The target was a DUF5615 domain-containing protein from Betaproteobacteria. Its site combined a helical face, where hydrophobic side chains lay among polar and acidic ones, with a neighbouring β-strand available for backbone pairing.

Target sequence: MKILLDQGLPRTLATLLREIGWDVQHVSERGMSKAQDIAIIALAQKEQRMVVTLDADFHAHLAVSEAIGPSVLRIRMEGQKAEHLAPLIINVLSIAKDEINQGAMITLAKGKVHIKLLPISK

The starting design, a 64-residue minibinder: MSEAIKKELLRELEEPGAEMRKELRKQRGRRSMTLDMRPYRRPYESVFREFRRYLKEVLEEREQ

Predicted structure:
């Protein structure tokens, strides 16, 4: 799985997910710590990475553009340490791998996962 | 060995994942799907706790 973490997530999360064996980069490792969501989406599309974010704005960007990718995981939890986030991400990827490969917007909130297939209708 | 421990913990995390995938597949064909992971993760809390401990050790070792 190839993953791009946005600036809202801990850089150490990329370290942990790479240790697990995933191809994971944080936007700060690409010189994109201040990049706009559209630039992050474009990089993820180019490199065939899913995006993991805390930011609500990725949903709106995907909906407006009727994009079929990248897949995005939005985590609706603040202040979580990397060692708490990593098992959750592994779990979500395990249960939604087919939808992620197809193209999906995924939201994790309060132990619930919500999956919307791309493109988002609107 | 660190690699063997990692592999076993990841394998144990697959059990709740398989149960959740089965539940999610009942919604196949929908463009929007929802699953509450908490009932499926609760029986494996000790596995998640052990995995978090392993991950903390990984971070501590890389600081040295």
């Amino acid at each position: 799985m190839k993953i791009l973490l946005d600036q809202g997530l801990p850089r150490t999360l990329a370290t942990l997910l790479r240790e697990i064996g995933w191809d994971v980069q944080h936007v700060s490792e690409r010189g994109m710590s201040k990049a706009q969501d559209i630039a992050i989406i474009a990089l993820a599309q180019k490199e065939q990475r899913m995006v993991v974010t805390l930011d609500a704005d990725f949903h709106a960007h995907l909906a407006v553009s009727e994009a079929i990718g990248p897949s995005v995981l939005r985590i609706r939890m603040e202040g979580q340490k990397a060692e708490h986030l990593a098992p959750l991400i592994i779990n979500v990827l395990s249960i939604a791998k087919d939808e992620i490969n197809q193209g999906a917007m995924i939201t994790l909130a309060k132990g619930k996962v919500h999956i919307k297939l791309l493109p988002i209708s609107k | 060995m660190s690699e063997a421990i990692k592999k076993e913990l990841l394998r144990e995390l697959e059990e709740p994942g398989a149960e959740m995938r089965k539940e999610l597949r009942k919604q196949r064909g929908r463009r929007s799907m929802t699953l509450d992971m908490r009932p499926y993760r609760r029986p494996y809390e000790s596995v998640f706790r052990e995995f978090r401990r392993y991950l903390k050790e990984v971070l501590e070792e890389r600081e040295q």

All structures and outcomes described here were computed, and none was measured in an experiment.

The binder laid its first and third helices against the target's helices, while its residues 31–37 ran alongside target G111–L117. Each variant was made from the best design so far and compared with it. Substitutions always refer to the binder.

## Variant 1

M20E/M33H/D36E/F51R altered both long helices and the strand. M20 had touched target N91 and I95; M33, target E99, I115 and L117; D36, target K112; and F51, target I20, P87 and I90. Predicted affinity decreased sharply. The pose shifted, E20 had no steady partner, and H33 lost target L117. Salt bridges from E36 to target K112 and from R51 to target E19 apparently could not repay the lost hydrophobic packing.

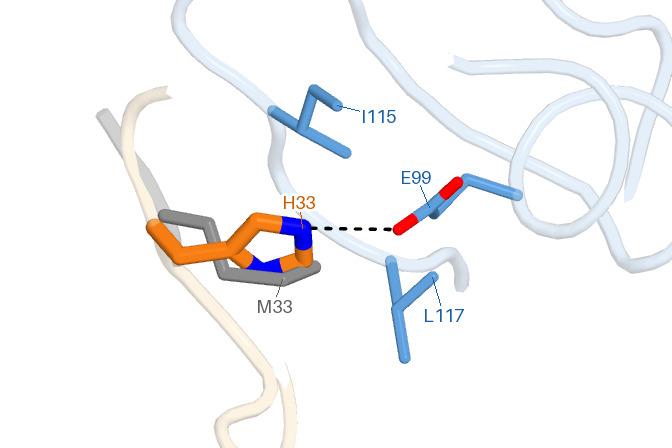
M33H beside target E99, I115 and L117, with the old side chain gray, the new one orange and target residues blue. The close-ups each come from a single predicted structure, whose polar contacts are dashed; the text follows the consensus of the predictions, so the two can differ.

## Variant 2

L13I replaced a first-helix leucine that only grazed target N91. The substitution was predicted to boost binding and was carried forward. I13 packed against target P87 and I90 and made a backbone hydrogen bond to N91. Branching closer to the backbone probably placed its bulk where this patch could use it.

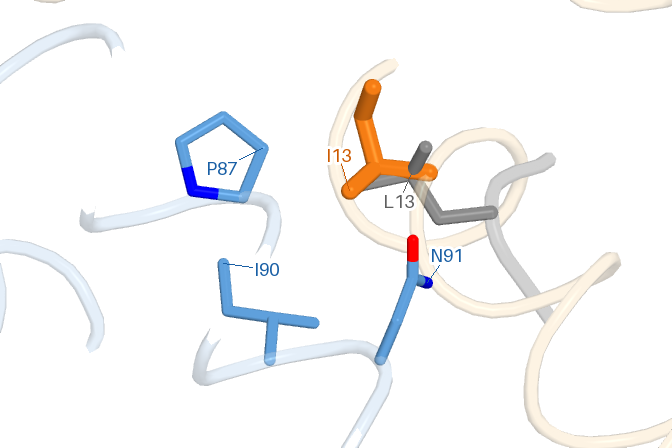
L13I with target P87, I90 and N91.

## Variant 3

Before R21Q/R30K/Y54V/L55F, first-helix R21 formed salt bridges with target D98 and E99, and loop residue R30 brushed target L117. In the third helix, Y54 hydrogen-bonded to target E19, and L55 lay against target L16 and E83. The variant scored far below the best design so far. Q21 lacked the salt bridges, V54 had no stable contact, and F55 retained only target L16. Any of these losses may have contributed.

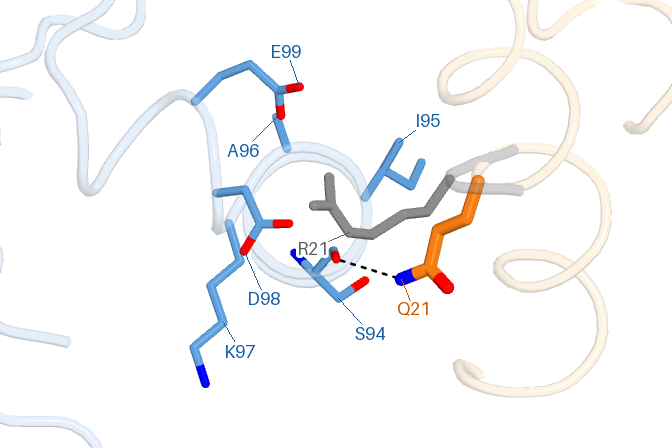
R21Q with target residues S94 through E99.

## Variant 4

L10V shortened a first-helix side chain that spanned target I20 and I90. This variant was predicted to bind more weakly. Valine reached only I20, suggesting that leucine's length was needed to bridge the target's helices.

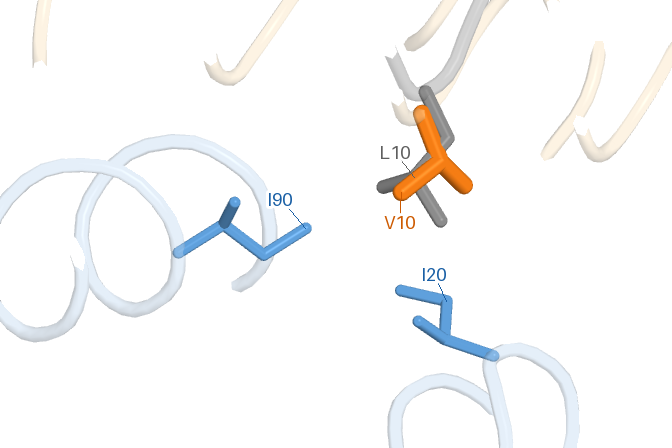
L10V with target I20 and I90.

## Variant 5

K6L/T34E/R38E/R52I changed polar residues across the binder. K6 had paired with target E19, T34 had hydrogen-bonded to target H114, R38 had rested on target G111, and R52 on target E83 and H84. Together the substitutions were predicted to diminish binding greatly. L6 traded the salt bridge for packing with target I20, E34 and E38 made only glancing contact, and I52 lost H84. Weaker polar anchoring was a plausible cause.

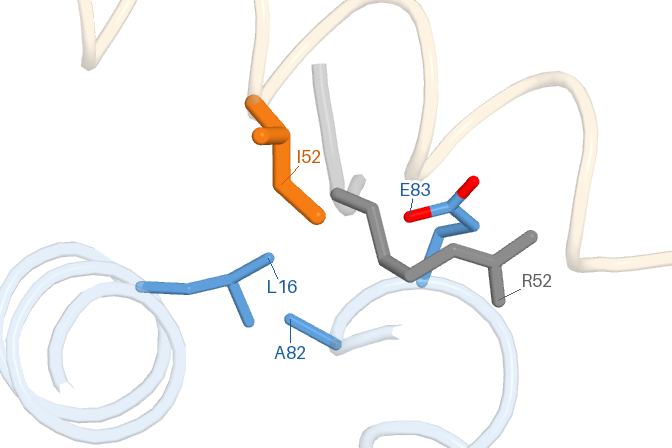
R52I near target L16, A82 and E83, with the old binder laid onto the new pose.

## Variant 6

In S32Y/F51L/L55V/K56Y, strand residue S32 had scarcely reached the target. On the third helix, F51 had covered target P87 and I90, L55 target L16 and E83, and K56 target E83. Predicted affinity decreased steeply. Y32 found target H114 and K116, and Y56 target K81, but L51 lost I90 and V55 lost L16. The smaller side chains may have left the helical face poorly filled.

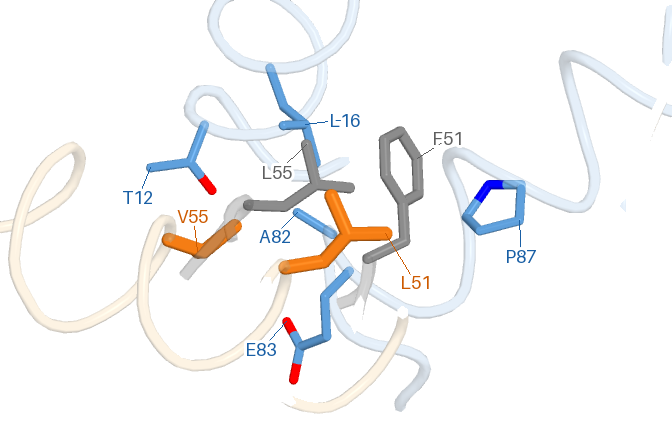
F51L/L55V near target T12, L16, A82, E83 and P87, with the old binder overlaid on the new pose.

## Variant 7

F51Y added a hydroxyl to the third-helix ring lying on target P87 and I90. The result was far inferior by the score. Tyrosine kept both partners, while binder M37 lost target N91 and binder R38 lost target G111. These modest changes did not explain so large a drop.

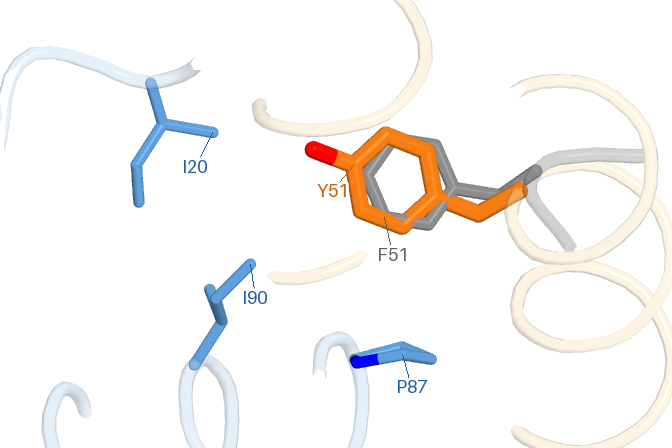
F51Y with target I20, P87 and I90.

## Variant 8

Next came L35I/R41Q/L55I/R62Y. Strand residue L35 had paired with the backbone of target V113, and second-helix R41 had hydrogen-bonded to target N91. L55 had touched target L16 and E83, and R62 target T15 and E19. The variant was predicted to bind much more weakly. Strand pairing survived, but Q41 lost N91, I55 exchanged E83 for T15 and E19, and Y62 gave up the E19 salt bridge. The damage probably lay among the helical contacts.

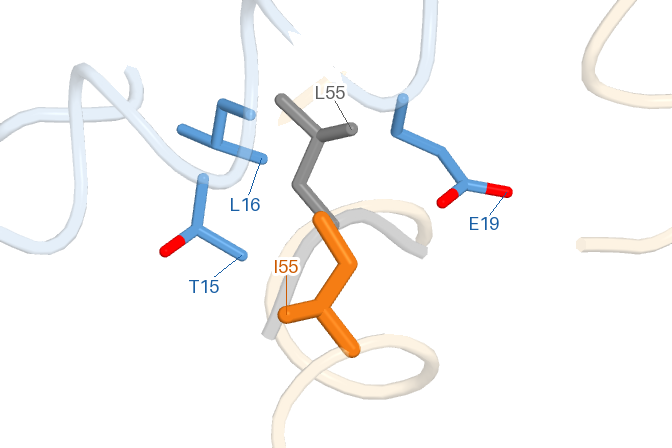
L55I near target T15, L16 and E19, with the old binder superimposed on the new pose.

## Variant 9

R38E reversed a second-helix charge that sat on target G111, close to the positive K112. Predicted affinity was essentially unchanged, and the substitution was not kept. E38 merely skimmed G111 and formed no salt bridge, so lost packing may have offset any relief from repulsion.

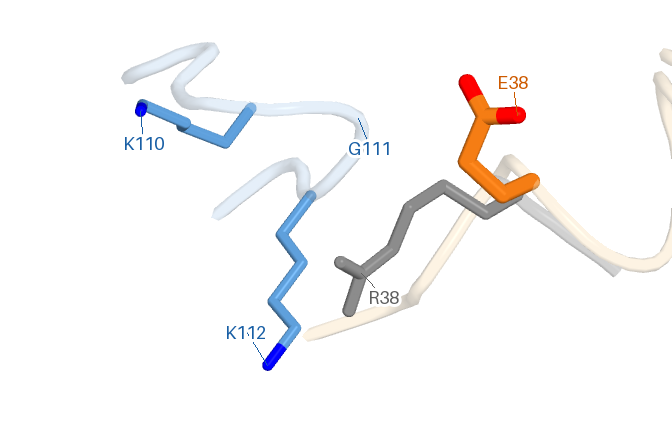
R38E with target K110, G111 and K112.

## Variant 10

E14Q/P16L/F51Y/K56R modified both long helices. Binder E14 had touched target I90, P16 had grazed target N91, F51 had covered target P87 and I90, and K56 had leaned on target E83. Predicted affinity increased, and this became the best design so far. Q14 made a backbone hydrogen bond to target S94, and R56 a salt bridge to E83. The new leucine still only grazed N91, and Y51 kept P87. The added polar links may have helped, though neither was isolated. Since F51Y alone had fared badly, its effect apparently depended on its companions.

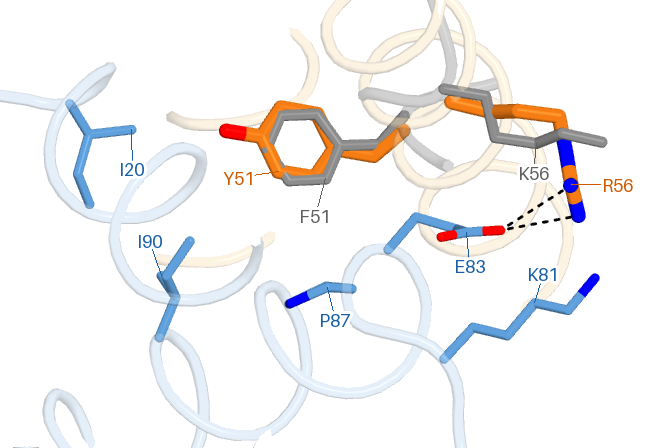
F51Y/K56R with target I20, K81, E83, P87 and I90.

## Variant 11

E12Q neutralized a first-helix residue with no lasting target contact. It scored about level with the best design so far and was not adopted. Q12 also had no steady partner, which probably explained the indifference.

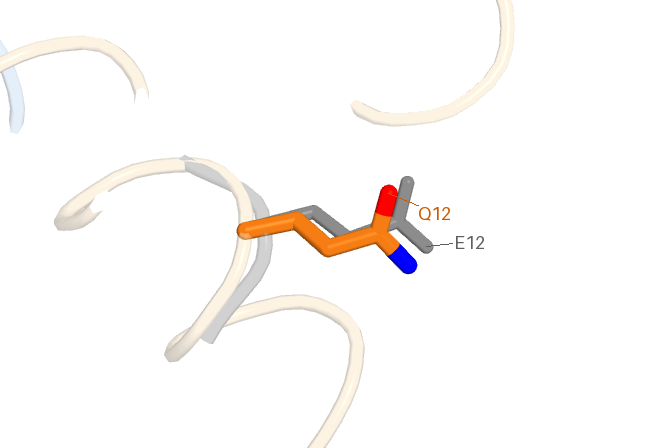
E12Q, with no target residue near enough to draw.

## Variant 12

Before L35F/M37L/R41Q/R52K, L35 paired with target V113, and loop residue M37 nestled among target I95, L108 and G111–V113. R41 bonded to target N91, and R52 touched target E83 and H84. Predicted binding hardly changed, and the variant was set aside. L37 packed less widely and binder R56 lost its salt bridge, but the backbone pairing held, and Q41 and K52 kept their predecessors' partners. That continuity seemed sufficient.

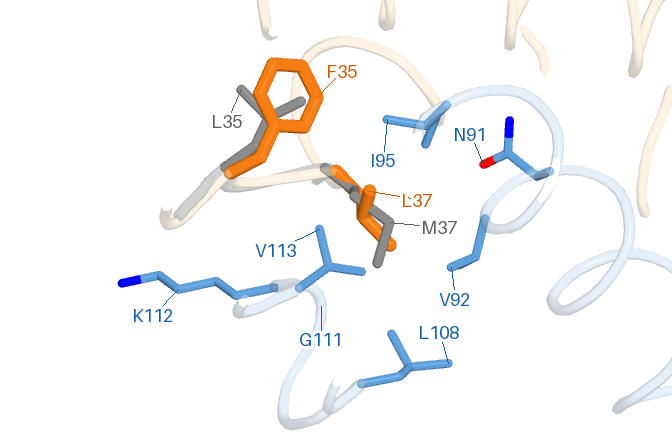
L35F/M37L with target N91, V92, I95, L108 and G111–V113.

## Variant 13

In G17E/M37I/R52N/L55Y, first-helix G17 had lightly met target N91, S94 and I95. M37 had reached target I95, L108 and G111–V113; R52, target E83 and H84; and L55, target L16 and E83. The variant scored far below the best design so far. E17 packed against S94 and I95, but I37 kept only G111 and V113, N52 scarcely reached E83, and Y55 lost it. Binder L10 also left target I20 and I90. Similar losses at position 37 had been tolerated in variant 12, making disturbed helix packing the likelier cause.

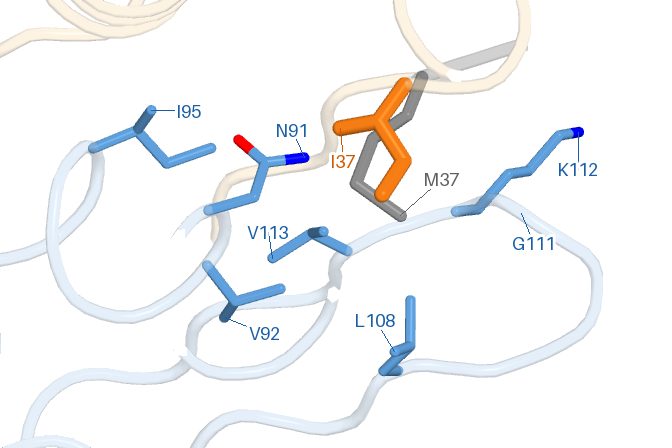
M37I with target N91, V92, I95, L108 and G111–V113.

## Variant 14

M1N/R31E/Y54F/L59K began with a residue that had no steady partner. Loop residue R31 had hydrogen-bonded to the backbone of target L117–P119, Y54 had brushed target E19, and L59 had covered target T12 and L16. The combination was predicted to diminish binding. E31 kept the L117 backbone pairing and gained a salt bridge to target K116, while F54 met target E19 and I20. Losing arginine's other hydrogen bonds and the packing at position 59 may have outweighed these gains.

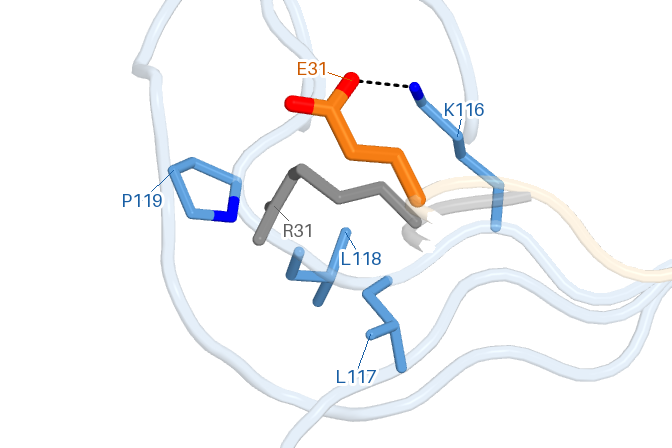
R31E with target K116, L117, L118 and P119.

## Variant 15

R21V replaced the first-helix arginine that lay on target I95 and formed a salt bridge with D98. The variant was inferior by the score. Valine preserved the I95 contact but could not pair with D98, suggesting that charge mattered here as well as packing.

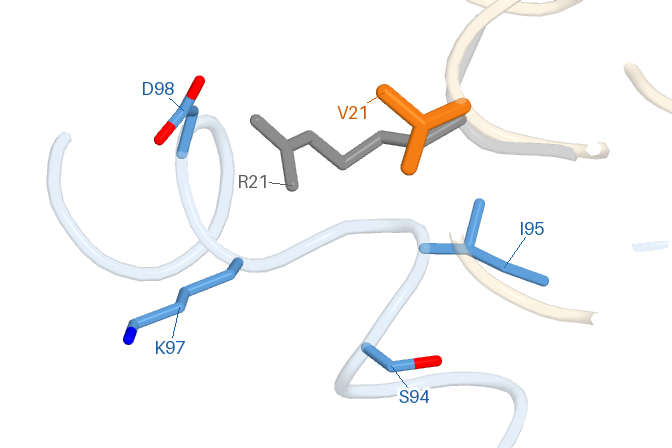
R21V with target S94, I95, K97 and D98.

## Variant 16

E63A trimmed a residue at the end of the third helix that had no stable target contact. Predicted affinity stayed about the same, so glutamate was retained. Alanine was equally unengaged, as expected of a position outside the interface.

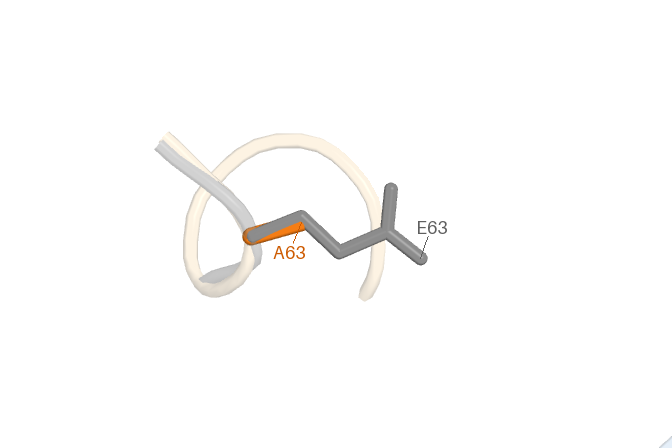
E63A, with no target residue close enough to show.

## Variant 17

I13L restored the original residue where isoleucine had been touching target I90 and N91. The revertant was predicted to bind more weakly. L13 contacted target P87 instead, supporting the inference from variant 2 that isoleucine's shape suited the surface around I90.

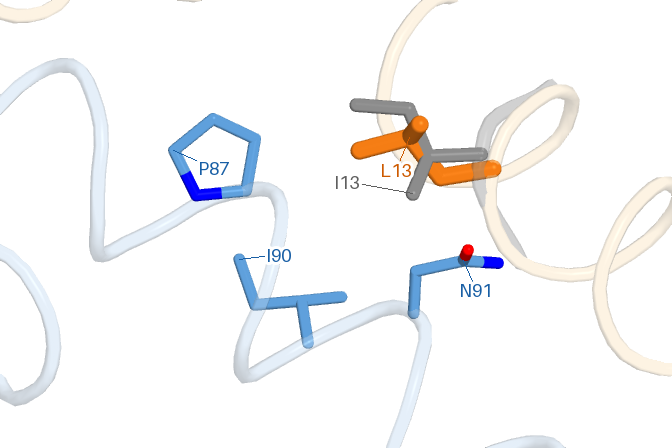
I13L with target P87, I90 and N91.

## The resulting design

Variant 10 was the best overall. It carried L13I/E14Q/P16L/F51Y/K56R, scored above the starting design, and had a confidently predicted interface.

Final sequence: MSEAIKKELLREIQELGAEMRKELRKQRGRRSMTLDMRPYRRPYESVFREYRRYLREVLEEREQ

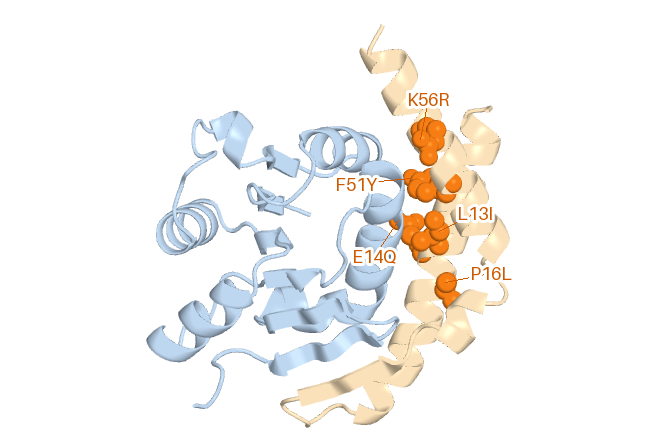
The final complex, with the target pale blue, the binder pale orange and side chains that differ from the start as orange spheres.

The predictions favored a binder that paired its backbone at positions 31, 33, 35 and 37 with the target's strand and fitted hydrophobic side chains to the helical face. Leucine at binder position 10 bridged target I20 and I90, and isoleucine at 13 outscored leucine in both backgrounds. The best designs also kept an aromatic ring at 51 over target P87, and leucines at 55 and 59 against target L16. Every replacement of L55 accompanied a large predicted loss, although none was tested alone.

Around this core, the predictions favored binder arginines: R21 near target D98 and, on less direct evidence, R56 near target E83, R62 near target E19 and R31 at the target's L117–P119 backbone. Binder positions 12, 38 and 63 tolerated the single substitutions tried. The predictions argued against shortening the core hydrophobic residues, exchanging them for charged ones even where a salt bridge resulted, or introducing F51Y on its own.